User: The target is the acyl carrier protein from Nonomuraea: MREASASVRIELESLLGHEIASPSPDVRLFEDLALDSTSLLELLMNLEDNVGIEVDPDEISAEVFATIGSLTDYVEKCLARKTA

The starting nanobody, numbered sequentially like the target, is: EVQLAESGGGLVEPGGSLRLSCAASGRTSRIYILGWGRQAPGKQRELVATIWRGGVTEYVDSVKGRFTISRDNAKNTVYLQMNSLKPEDTAVYYCNAQGYTSDHTGFDSWGQGTQVTVSS

The two are predicted to dock like this:
């Protein structure tokens, strides 16, 4: 069974070009993974393409982009809308 | 197609301030990020500030605390307030729009640029 956390991790590692050694929900996207806005845009596009969610640009807040955990929570929200 | 029109560049003394503006038009509904890049003589263009539609901002270290990016979503306009300007900030400043289409093709559009010169 795939979880949103597995999908987020796969796409993050693909973007980074390496594995995340000790991933946790508390890992910060900007500060700990050194991502930037352009990288995060690519991440969202890849999540839409590979996971099949639909991102709402107006929902993208500092809270969504804070950590792996908060991004995963957003992806779960998007998946729940998809299954209606 | 997205069209970007910058204004507000000029000549300013070190320590001075300028405010850049950029109006986006065309297919603006798919713009996720507006931003500002700059290209100094002999260097490659670099993004220095970005702002997401939802208000998330990011800056390169060299401008943090001195530059403030903001946007007016109703007008599809992005601004860059540049304070405490230094000679190394001299560059052509370009407005930037990034997003992706519904078929997941990314786009990265740039304006024609406005010159900022910081010199005594």

All structures and binding outcomes here are predictions, untested by experiment.

What do Y32F, G99S and H104R do to the binder in the first trial?

Advisor: Computed binding goes down, so the starting design remains the current lead. Phe32 adds contacts with target Leu44 and Val55, while Ser99 stays peripheral. Arg104 forms a salt bridge with target Asp49 but loses histidine's hold on Glu48, which may outweigh the gains.

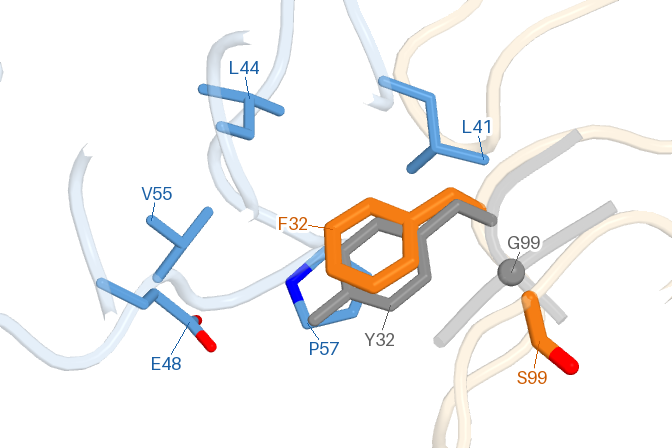
Y32F and G99S near target Leu41, Val55 and Pro57, with old side chains gray, new ones orange and target residues blue. Throughout, dashed lines are the polar contacts of just the one model drawn; some don't hold up in repeat predictions, and the text doesn't count them.

User: What about W52N?

Advisor: Predicted binding is far weaker. Trp52 hydrogen-bonds to target Ser37 and lies against Leu40, Leu41, Leu44, Ile60 and Phe65. Small, polar asparagine probably cannot cover that hydrophobic patch, and the variant has no reliable placement.

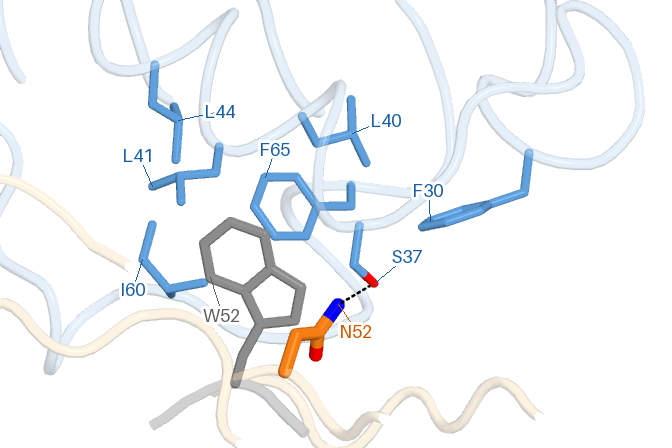
W52N beside target Ser37, Leu40, Ile60 and Phe65.

User: And H104F with G106L?

Advisor: Computed binding goes up, making this the current lead. Phe104 keeps histidine's packing without its hydrogen bonds. Where Gly106 only grazes target Met45, leucine meets Leu41, Glu42 and Met45, plausibly burying more nonpolar surface.

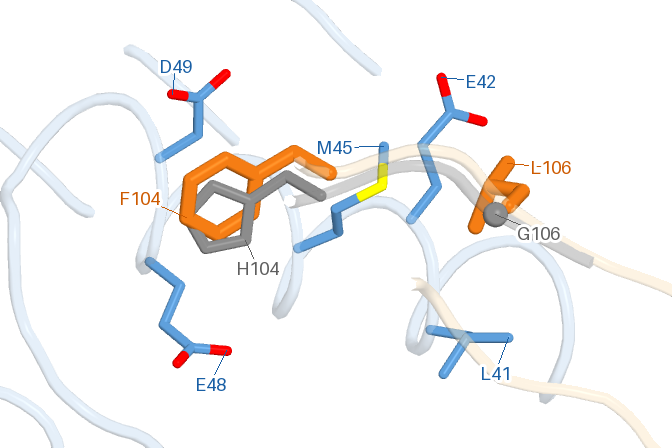
H104F and G106L with target Leu41, Met45 and Asp49.

User: How do G54R, Y100W and T105S fare?

Advisor: They are predicted to be very damaging. In the current lead, Tyr100 contacts target Leu41, Leu44, Met45 and Glu48, while Gly54 and Thr105 are marginal. The variant cannot be placed confidently, leaving the cause unclear.

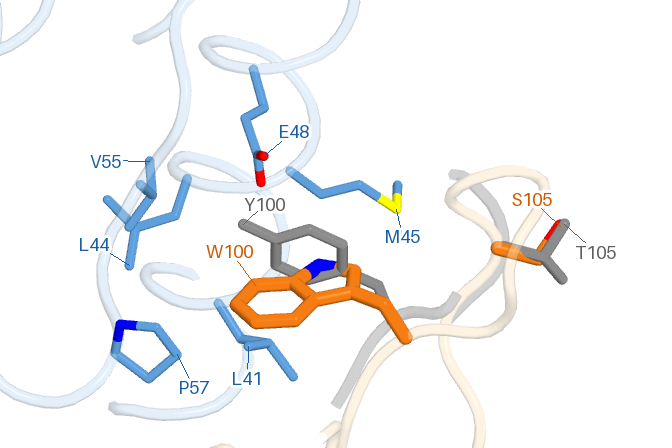
Y100W and T105S, overlaid on the earlier pose, near target Leu44, Met45 and Glu48.

User: What happens with G54V, E58N and F104K?

Advisor: Computed binding drops sharply. Val54 gains packing against target Ile60 and Ser61, and Lys104 keeps phenylalanine's partners. However, Asn58 loses glutamate's hydrogen bonds to target Ser37, and binder Trp52 loses its own, suggesting that a polar anchor comes undone.

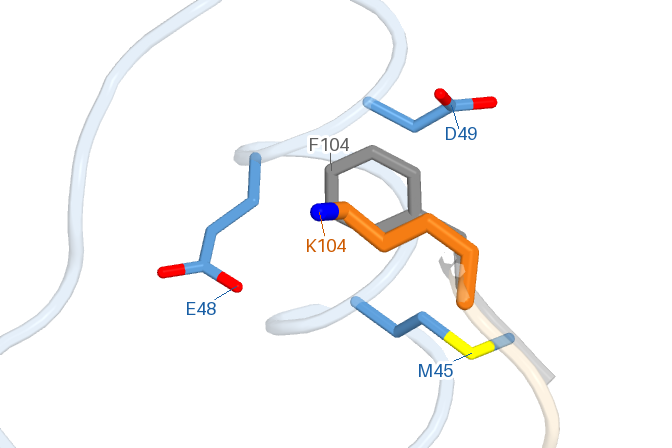
F104K beside target Met45, Glu48 and Asp49.

User: And W52K, G54R and Y100L?

Advisor: Predicted binding is much weaker, and the pose changes. Lys52 leaves tryptophan's hydrophobic patch for a salt bridge with target Glu54, which binder Arg54 also touches. Leu100 shifts toward target Pro57 and Ile60. Losing Trp52 is a likely cause.

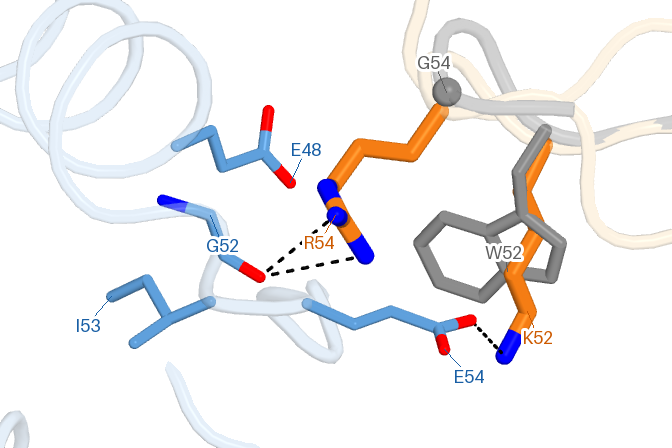
W52K and G54R near target Gly52 and Glu54, with the old binder overlaid on the new pose.

User: What do Y32F, T50L and Y100W give?

Advisor: Stronger predicted binding, and all three join the current lead. Phe32 and Trp100 each add contact with target Val55, and tryptophan preserves the hydrogen bond to Glu48. Broader aromatic packing may offset the hydrogen bonds lost from binder positions 50 and 98 to target Ser37 and Thr38.

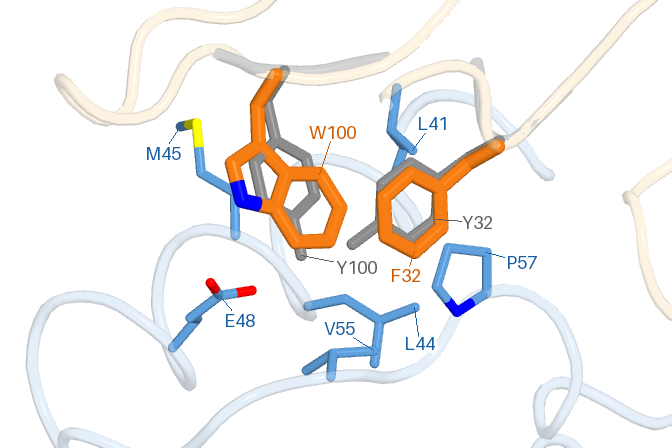
Y100W and Y32F with target Leu41, Glu48 and Val55.

User: What about F104H and T105L?

Advisor: They are predicted to be tolerated, with no clear change, and are not kept. His104 adds a hydrogen bond to target Glu48, while residue 105 still only brushes Met45.

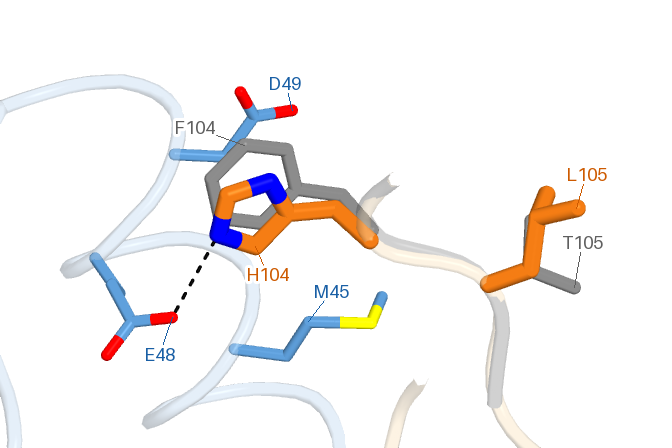
F104H and T105L near target Met45, Glu48 and Asp49.

User: And G99I with F104Y?

Advisor: Computed binding falls steeply, with no dependable pose. Gly99 hardly reaches target Leu41, while Phe104 rests against Met45, Glu48 and Asp49. Branched isoleucine might distort the binder's CDR3 loop, but this trial cannot separate the mutations.

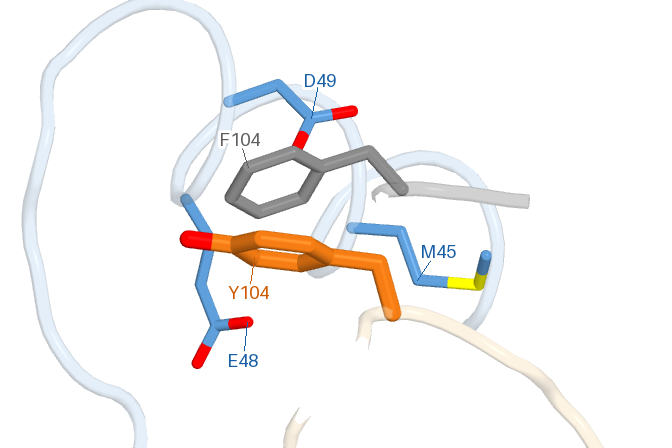
F104Y beside target Met45, Glu48 and Asp49.

User: How about G54R, V56I and F104H?

Advisor: The set is predicted to be advantageous and becomes the current lead. Unlike glycine, Arg54 hydrogen-bonds to the backbone of target Asp58 and lies along Ile60 and Ser61. The larger Ile56 reaches target Phe65, and His104 hydrogen-bonds to Glu48. Since F104H appears in an earlier neutral pair, the other two mutations may matter more.

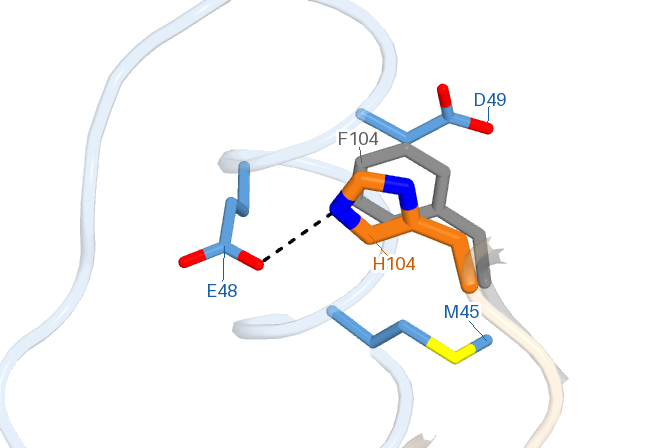
F104H with target Met45, Glu48 and Asp49.

User: What follows from R53F, W100D and T105W?

Advisor: Predicted binding is weaker. Phe53 loses arginine's salt bridge to target Asp58, and Trp105 finds no lasting partner. Asp100 gives up most of tryptophan's packing and sits near target Glu48, where like charges probably repel.

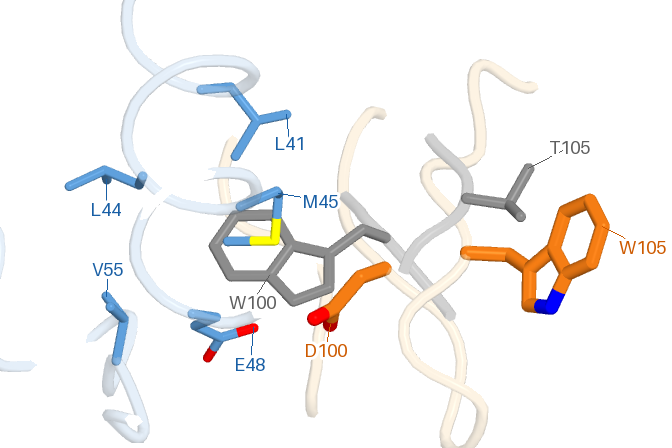
W100D and T105W near target Leu41, Met45 and Glu48.

User: And R54N with I56L?

Advisor: Computed binding goes down. Asn54 hydrogen-bonds to the backbone of target Ile60 but loses Asp58. Leu56 keeps target Ala62 while losing Ser61 and Phe65, so both residues seem to cover this edge less fully.

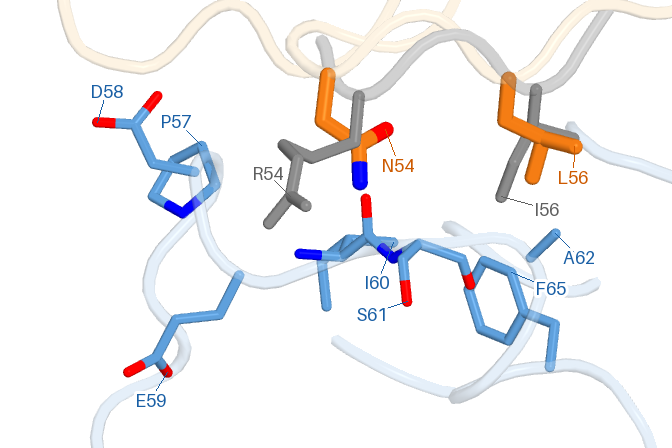
R54N and I56L with target Asp58, Ile60, Ala62 and Phe65.

User: What about F32I, W100V and L106P?

Advisor: They are predicted to be severely damaging, and no trustworthy pose emerges. All three replaced residues contact target Leu41. Smaller side chains probably leave gaps there, and proline may also bend the loop.

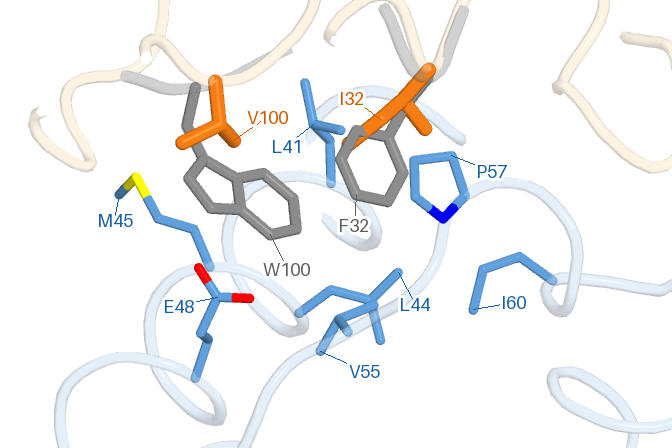
W100V and F32I, overlaid on the earlier pose, near target Leu41, Val55 and Pro57.

User: How do I31F, Q98I and W100Q fare?

Advisor: Predicted binding is far weaker, with no reliable placement. Ile31 and Gln98 only skim the target in the current lead, so losing Trp100's broad contact with target Leu41, Leu44, Met45 and Val55 is the likeliest explanation.

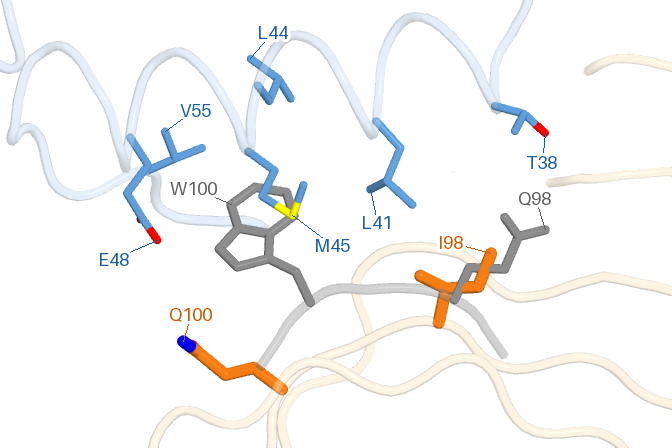
W100Q and Q98I, overlaid on the earlier pose, near target Thr38, Leu41 and Met45.

User: And R30E alone?

Advisor: Computed binding goes up, and the mutation enters the current lead. Glu30 gives up arginine's salt bridge with target Glu48 and has no stable partner. Elsewhere, binder Gln98 and His104 gain hydrogen bonds to target Thr38 and Asp49, respectively. The benefit may be indirect, since the local contacts do not explain it.

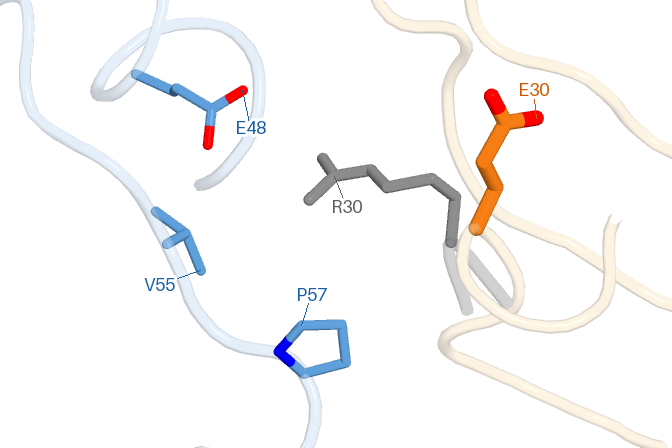
R30E near target Glu48, Val55 and Pro57.

User: What does R54K do?

Advisor: Predicted binding is essentially unchanged, so Arg54 stays. Lysine keeps the packing against target Asp58, Ile60 and Ser61 without the backbone hydrogen bond, suggesting that bond is dispensable.

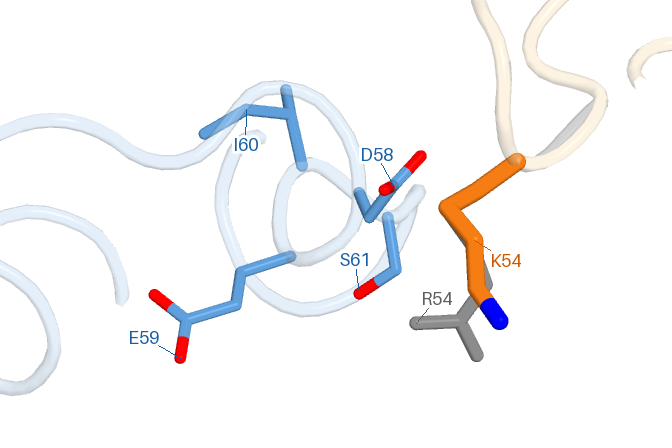
R54K beside target Asp58, Ile60 and Ser61.

User: And L50A, R53F and G99P?

Advisor: Computed binding goes far down, and the pose is uncertain. Phenylalanine cannot replace Arg53's salt bridge to target Asp58. Leu50 and Gly99 scarcely meet the target, though proline could restrict a backbone shape that glycine allows.

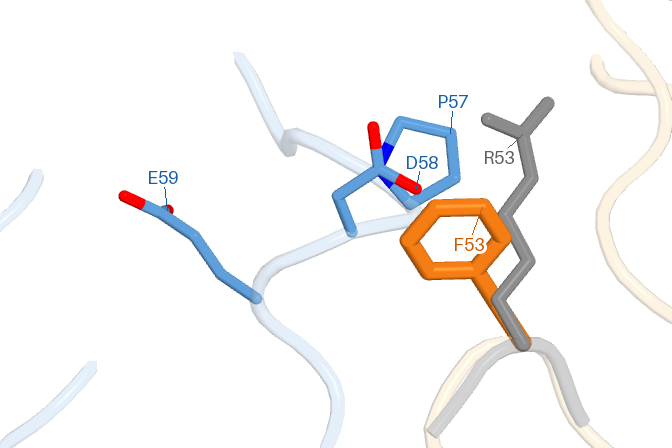
R53F, overlaid on the earlier pose, near target Pro57 and Asp58.

User: What about R54Q, I56L and L106Y?

Advisor: The combination is predicted to be strongly damaging. Gln54 keeps the backbone hydrogen bond but loses target Ser61. Leu56 trades target Ile60, Ser61 and Phe65 for Phe30, and Tyr106 loses Glu42. These packing losses may add up.

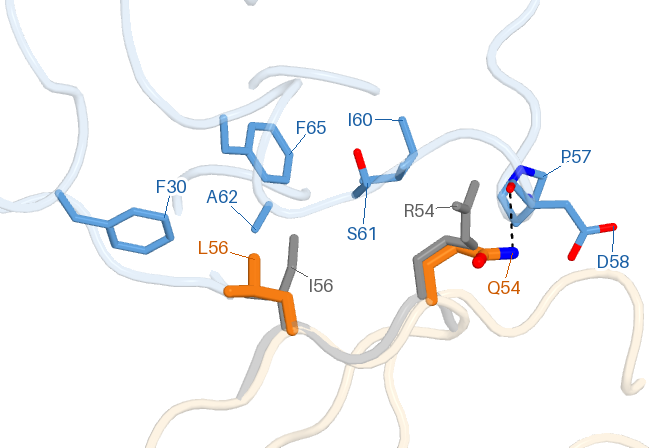
R54Q and I56L with target Phe30, Asp58, Ser61 and Phe65.

User: Which design is best overall?

Advisor: The current lead, carrying R30E, Y32F, T50L, G54R, V56I, Y100W and G106L, has a confidently modelled interface and far stronger predicted binding than the start: EVQLAESGGGLVEPGGSLRLSCAASGRTSEIFILGWGRQAPGKQRELVALIWRRGITEYVDSVKGRFTISRDNAKNTVYLQMNSLKPEDTAVYYCNAQGWTSDHTLFDSWGQGTQVTVSS

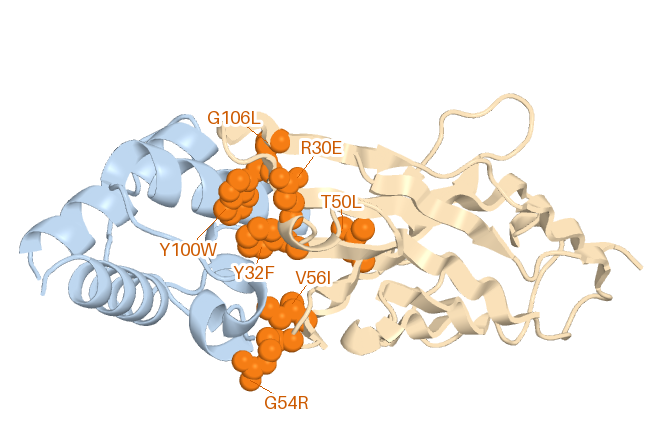
The final complex, with the target pale blue, the binder pale orange and side chains that differ from the start as orange spheres.

User: What does this target want from a binder?

Advisor: The predictions favor broad hydrophobic coverage around target Leu41, Leu44 and Met45, using binder Trp52, aromatics at 32 and 100, Ile33 and Leu106. Isoleucine at binder position 56 extends that coverage along target Ser61 and Phe65.

Around this core, they favor Arg53 pairing with target Asp58, a long, positive side chain at binder position 54, and hydrogen bonds from binder Glu58, Gln98 and His104 to target Ser37, Thr38 and the Glu48 and Asp49 pair, respectively. Binder position 30 does better with glutamate than arginine.

They disfavor polar replacements for Trp52. On evidence from combined mutations only, they also argue against shrinking binder residue 100, replacing Gly99, putting leucine at 56, or removing the polar contacts of Arg53 and Glu58.